# A minibinder for UPF0102 protein IPMB12_00420

Our target is UPF0102 protein IPMB12_00420 from Zophobihabitans entericus.

Target sequence: MPTRNSGTRSLNKRQIGTRFEIIARDFLQHHGLIFIDQNCYFKGGEIDLIMQDGLCWVFVEVRFRRNSHFGSAAATVNSSKQQRLITSAMLWLQRQGLNPETEEYRFDIFAITGQEKQWITHVFGA

Starting binder: QETFSVPNKEELKDFAKDFYKRYGDSELLDEVNAVKSLDDEEFVKEMKKYFESLFSVLGIRFVLQ

Backbone model:
């Protein structure tokens, strides 16, 4: 059986960030979502990951936590952060030549706590 | 084996602050700001434990030199 021999490799900070976002991407792809884009930057905000679920655009915030909190607080996004995410998502849709008033979209959180991964859908709204 | 190395505790503090701002929630950011007033040895110990655990999700060894 062939064994791939690789020595020690040093990673930089950008590569680490990308690796964590890829974890979220791979998890969501295994659940049937289609990968669209990542690390999208805008004036006043950024979007970590953009996926598509059928016709719905899914804007994903990748979040890392030190400990499992009470569980019930895992999906909380303060109003300032929420507004920045909404503004960035609108700008992204417009940049794609899409009309935000007619497109279906949602905001999800992908949270990593140690070895645990939690995908929380429809964080904003009903 | 892939590694991520931080050369000293001052760069660990800077890395932790940048990482939490980018990816942490408000509770974690408040913890980092509170740690600024604690003993550096306690900060280093806590942050080293945290990043060792977090990077293990990727199969990456976190090293503080």
């Amino acid at each position: 059986m062939p064994t791939r021999n690789s020595g020690t490799r040093s990673l930089n900070k950008r590569q680490i960030g990308t690796r964590f976002e890829i974890i979220a991407r791979d998890f969501l792809q295994h659940h049937g979502l289609i990968f669209i884009d990542q690390n999208c930057y805008f004036k006043g905000g950024e979007i970590d990951l953009i996926m598509q679920d059928g016709l719905c655009w899914v804007f994903v915030e990748v979040r890392f936590r030190r400990n499992s909190h009470f569980g019930s607080a895992a999906a909380t996004v303060n109003s300032s952060k929420q507004q920045r995410l909404i503004t960035s998502a609108m700008l992204w849709l417009q940049r794609q030549g899409l009309n935000p008033e007619t497109e279906e979209y949602r905001f999800d959180i992908f949270a990593i706590t140690g070895q645990e991964k939690q995908w929380i859908t429809h964080v904003f709204g009903a | 084996q892939e590694t991520f190395s931080v050369p000293n505790k001052e760069e660990l503090k800077d890395f932790a602050k940048d990482f939490y701002k980018r990816y942490g929630d408000s509770e974690l950011l408040d913890e980092v700001n509170a740690v600024k007033s604690l003993d550096d040895e306690e900060f280093v110990k806590e942050m080293k434990k945290y990043f060792e655990s977090l990077f293990s999700v990727l199969g990456i060894r976190f090293v503080l030199q």

Every structure and outcome here is computed, reflecting how good an interface is predicted to be, with no experiment behind it.

## The third helix beside the target's F64 and R66

Let's begin with L54P. In the binder's third helix, L54 rests against the target's F20 and F64. With proline there, the design ranks about level with the start, which remains our working design. Proline keeps F64 and gives up F20, while the binder's F15 and Y20 pick up contacts that may compensate.

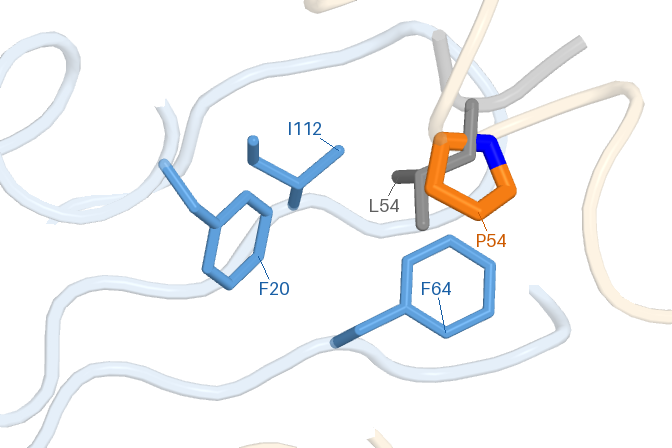
L54P beside the target's F20, F64 and I112, with the old side chain gray, the new one orange and target residues blue. Here and below, any dashes link polar atoms that lie close in one sampled model; only those that persist from model to model count as bonds in the text.

One turn back along that helix, Y50R replaces a tyrosine that leans on the target's R66. Computed binding goes down, and the model cannot place the binder with confidence. A plausible reason is repulsion, since we have put a positive charge beside the target's R65 and R66.

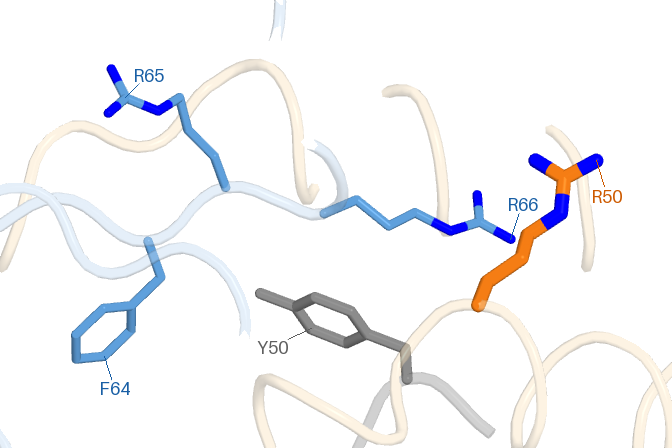
Y50R, laid onto the earlier design's pose, near the target's F64, R65 and R66.

## Charged side chains along the helices

Now take R22K, in the first helix. The arginine forms salt bridges with the target's E21, E46 and D48 and a hydrogen bond to its N39. The ranking hardly moves, so we keep arginine. Lysine preserves those salt bridges without the bond to N39, suggesting that positive charge is what this acidic patch needs.

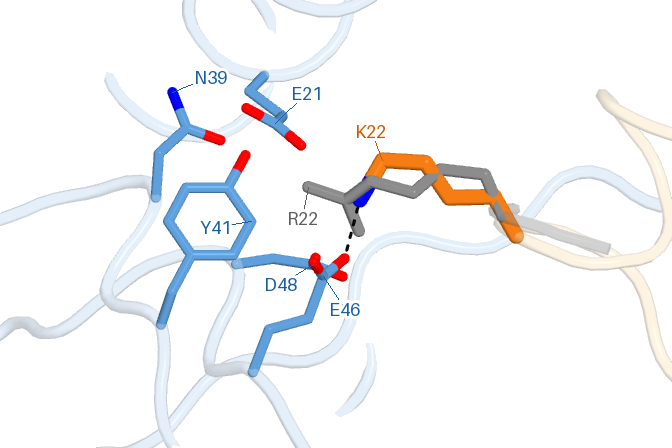
R22K with the target's E21, N39, E46 and D48.

In the same helix, K13L changes a binder lysine that has no lasting contact with the target. Computed binding is essentially unchanged, and the substitution is set aside. Leucine makes no steady contact either, so the position seems to lie outside the interface.

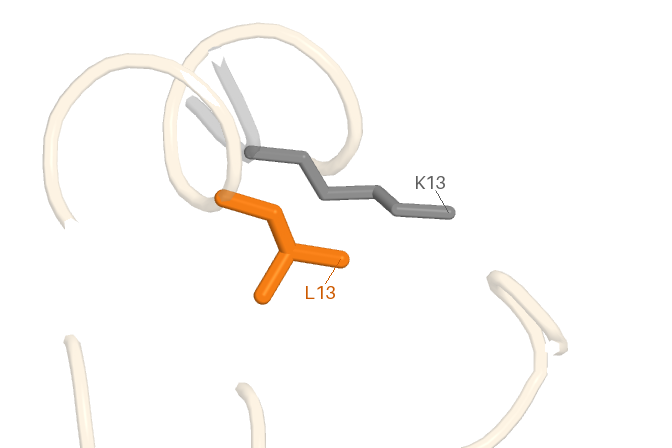
K13L, with no target residue near enough to draw.

Over in the second helix, E31I replaces the glutamate that forms a salt bridge with the target's R66. This variant is less likely to bind, by the model, and has no reliable bound arrangement. Isoleucine offers arginine no countercharge, which probably explains the drop.

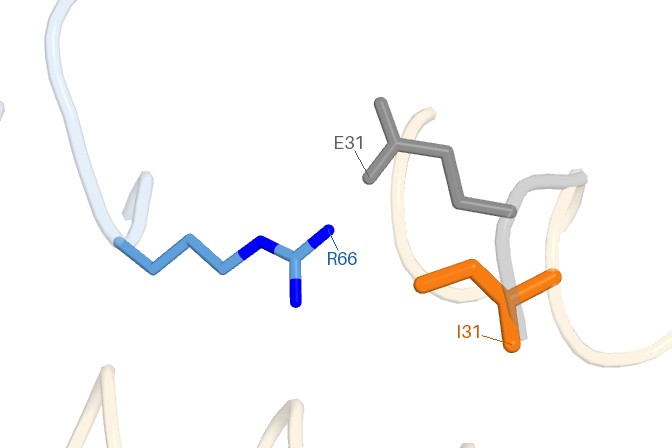
E31I and the target's R66.

The next step is E46S, at the binder's own E46, a third-helix residue that only grazes the target's R66. It ranks higher and becomes the working design. Serine has no steady target contact. Elsewhere, the binder's F4 gains the target's L11, while its R22 loses N39 and its Y50 loses R66. These shifts don't clearly explain the gain.

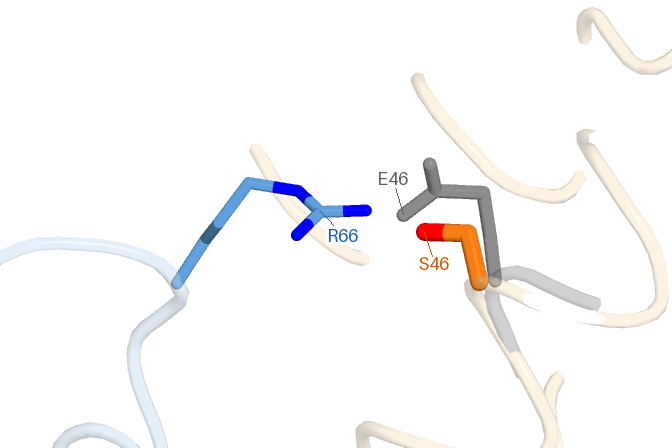
E46S near the target's R66, with the old binder laid onto the new pose.

With that serine in place, we try E27D, shortening a second-helix glutamate that brushes the target's H69. The design is about as likely to bind as before, by the model, and glutamate stays. Aspartate brushes the target's R66 instead; both contacts are probably too marginal to matter.

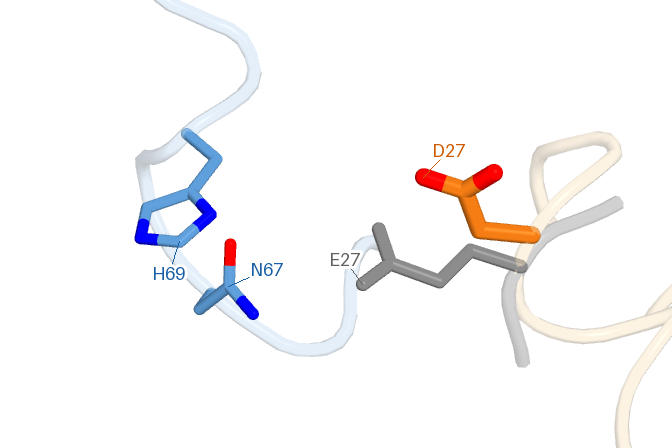
E27D near the target's N67 and H69.

## The acidic patch, the strand and the neighboring helices

Back at the target's acidic patch, R22Y puts an aromatic ring where the binder's arginine pairs with E21, E46 and D48. Down goes computed binding. Tyrosine finds no steady partner, and the binder's T3 loses a backbone hydrogen bond to the target's L11. Together with the lysine result, this points to a need for positive charge.

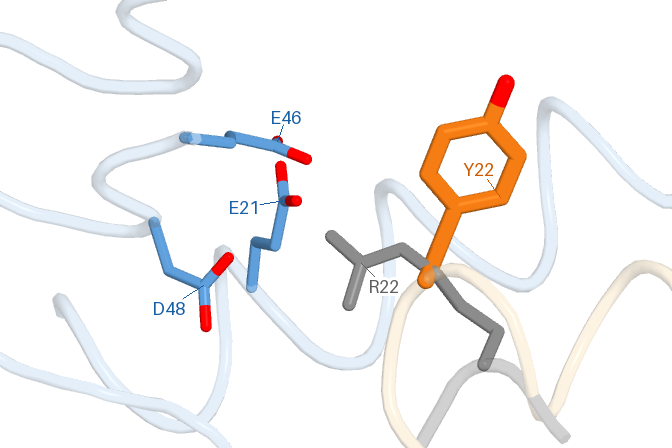
R22Y with the target's E21, E46 and D48.

What about L54I, which moves the branch point of the leucine touching the target's F20 and F64? It ranks much the same, so leucine stays. Like proline, isoleucine holds F64 and loses F20, and the binder's S56 and V57 also let go of the target's Q115. Apparently this position can do without F20.

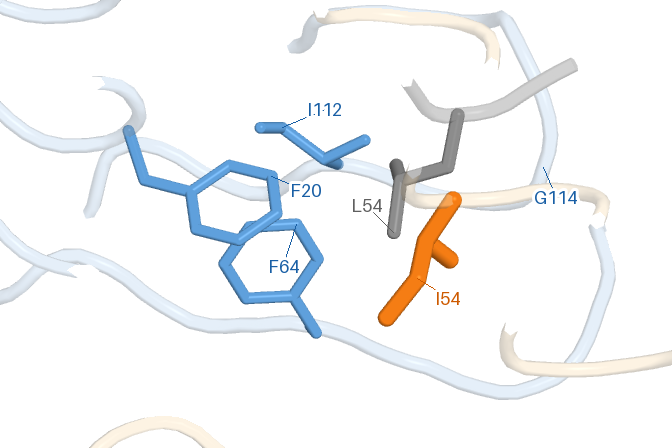
L54I among the target's F20, F64, I112 and G114.

E2W takes us to the binder's N-terminal strand, where glutamate lies against the target's L11 and forms a salt bridge with its R19. The variant ranks lower. Tryptophan touches the target's R9 and L11, but that contact seems a poor exchange for the charge pair.

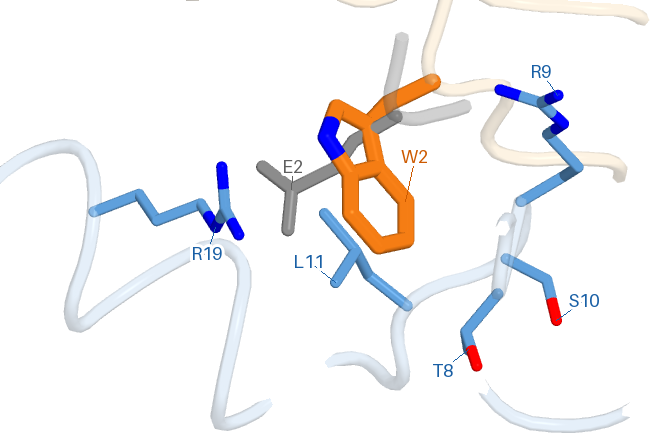
E2W with the target's R9, L11 and R19.

With E31L, we return to the glutamate paired with the target's R66. The model finds this design less likely to bind and cannot settle on a trustworthy complex. Leucine suits a helix better than isoleucine does, so the missing charge looks like the shared cause.

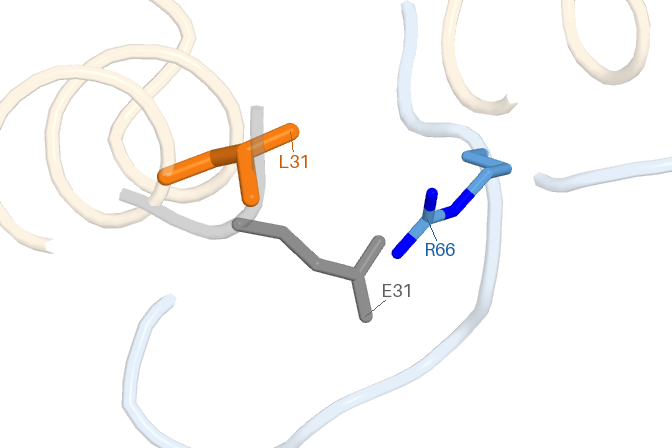
E31L and the target's R66.

Next comes Y50S. In the working design, this tyrosine only skims the target's F64 and R65. Computed binding goes up, and we carry E46S/Y50S forward. Serine just grazes the target's F64 and R66. Farther off, the binder's Q1 gains backbone hydrogen bonds to the target's G7 and R9, and its F15 reaches I16, though some other contacts disappear. Perhaps a small, neutral residue lets the binder settle better than a bulky ring or a positive charge does.

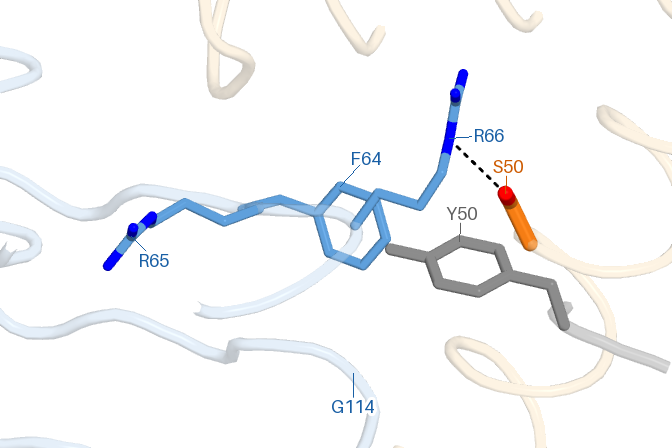
Y50S near the target's F64, R65 and R66.

On the strand, F4Y adds a hydroxyl to the ring nestled against the target's N12, K13 and I16. There is no real change in rank, and phenylalanine is retained. Tyrosine touches the same residues, so the ring they share presumably does the work.

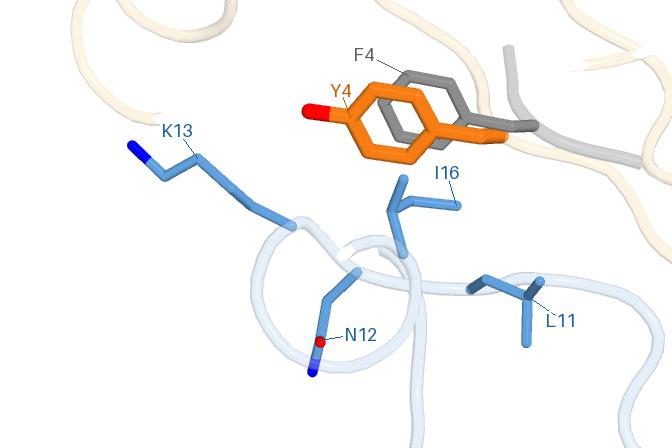
F4Y with the target's N12, K13 and I16.

## The surface around the target's F20 and its borders

Consider L58Q, in the third helix, where leucine sits against the target's R19, F20 and I23. Computed binding falls sharply. Glutamine still touches F20 and makes hydrogen bonds involving the target's R19 and G114, but I23 is lost and the binder shifts, rearranging its strand contacts. A polar amide appears to be a poor match for this largely nonpolar spot.

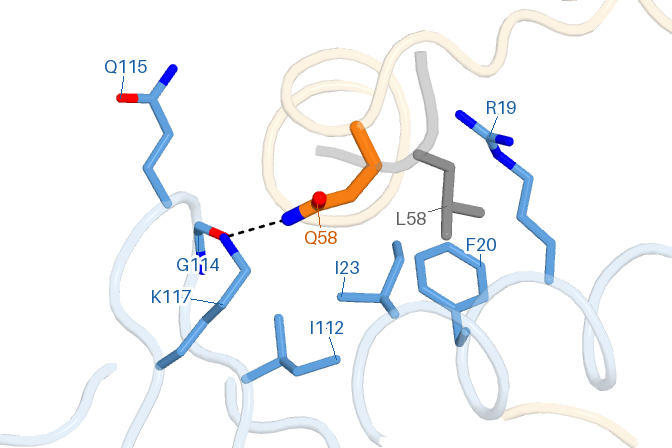
L58Q among the target's R19, F20, I23 and G114.

L28F enlarges a second-helix leucine that fits against the target's F64 and R66. This one ranks far lower. Phenylalanine loses F64 and makes only glancing contact with the target's R66 and F70. The binder's Q1 and F15 lose contacts too. Both side chains are hydrophobic, so size or shape is the likely problem.

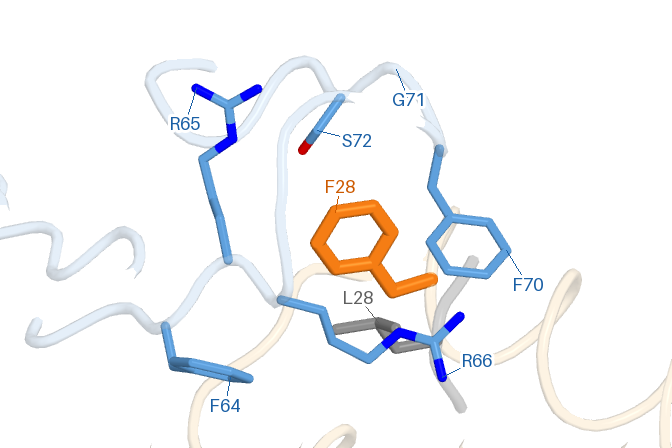
L28F with the target's F64, R66 and F70.

Now for Y23Q, in the first helix. This tyrosine lies across the target's G17, F20 and E21, hydrogen bonds to E21 and the backbone of G17, and pairs its own backbone with that of F64. By the model, the variant is much less likely to bind. Glutamine keeps only F64 as a partner, and the binder's R22 loses its salt bridge to E21. Tyrosine's combination of a broad ring and a polar tip seems hard to replace.

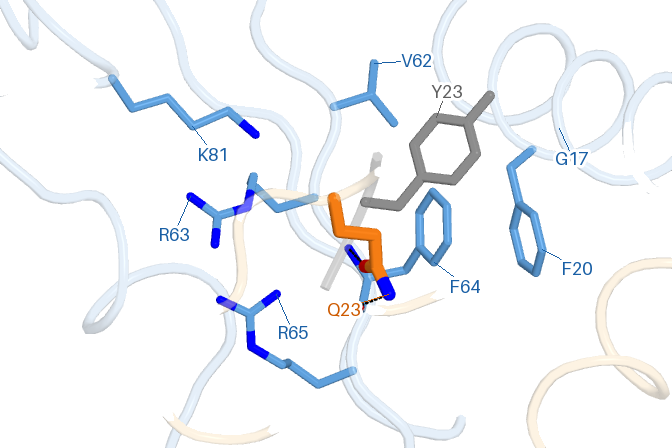
Y23Q with the target's G17, F20, V62 and F64.

L58K brings a charge to the leucine position facing the target's R19, F20 and I23. The ranking drops steeply, and no dependable bound structure emerges. As with glutamine, a polar group probably suits this surface badly, and R19 may also repel lysine.

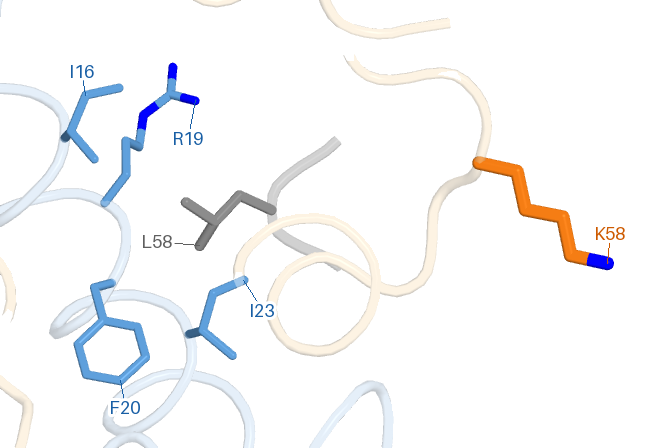
L58K, laid onto the earlier design's pose, near the target's I16, R19, F20 and I23.

M47E changes a third-helix methionine with no steady target contact. The design is more likely to bind, by the model, so the substitution joins the working design. Glutamate has no steady contact either, but the binder's S53 now meets the target's Q115 and its L54 meets I112, while its R22 loses a hydrogen bond to N39. Any benefit seems indirect, and the contacts don't reveal its cause.

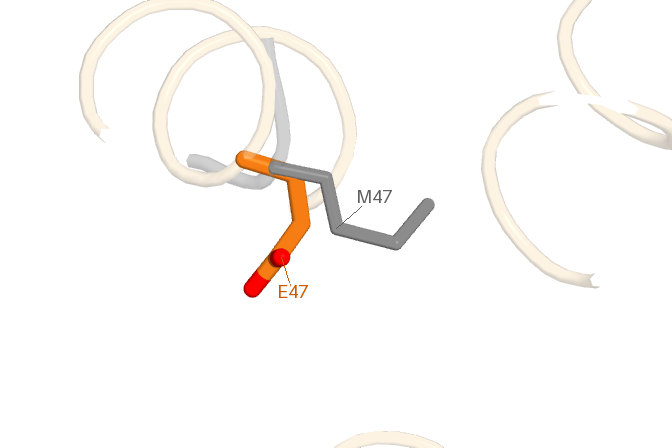
M47E, with no target residue near enough to draw.

E31F offers the target's R66 an aromatic ring in place of its glutamate partner. Computed binding goes down by a wide margin, leaving the binder's placement uncertain. Rings can stack with arginine, but here that apparently cannot replace the salt bridge.

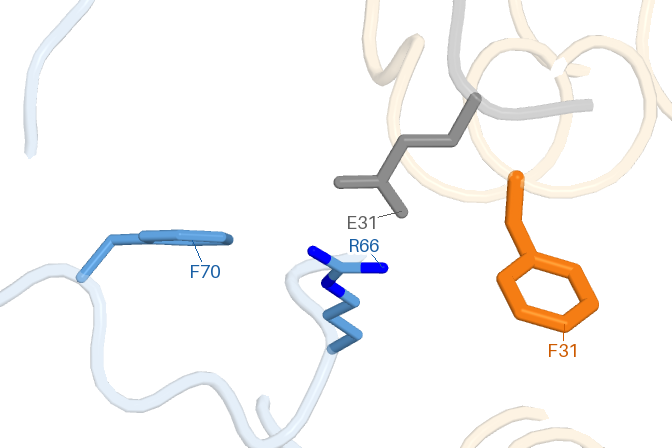
E31F, laid onto the earlier design's pose, near the target's R66 and F70.

## The whole interface

The best design carries E46S/M47E/Y50S. It ranks far higher than the start, and its interface is predicted with confidence.

Final binder: QETFSVPNKEELKDFAKDFYKRYGDSELLDEVNAVKSLDDEEFVKSEKKSFESLFSVLGIRFVLQ

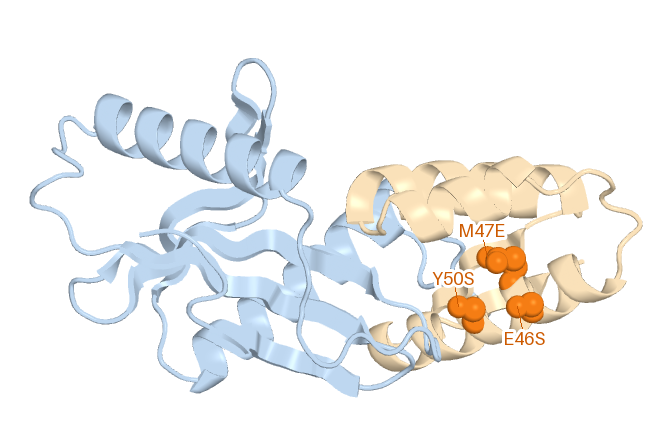
The final complex, with the target pale blue, the binder pale orange and the side chains changed from the start as orange spheres.

So what does this target want? The predictions favor a hydrophobic center with matching charges around it. On the binder, that means leucine at 58 against the target's F20, leucine at 28 against its F64 and R66, and tyrosine at 23 spanning its G17, F20 and E21. Position 22 needs a positive charge, arginine or lysine, for the target's E21, E46 and D48. Glutamates at 2 and 31 answer the target's R19 and R66.

The binder's strand pairs with the target's backbone at R9 and L11, and either phenylalanine or tyrosine serves at binder position 4. Positions 13, 27 and 54 tolerate the substitutions tried. In the third helix, the model prefers serines at 46 and 50 and glutamate at 47, although none is a firm contact.

What the predictions advise against is a polar or charged residue at 58, a bulky ring at 28, glutamine at 23, arginine at 50, and trading the salt bridges at 2, 22 or 31 for hydrophobic or aromatic side chains.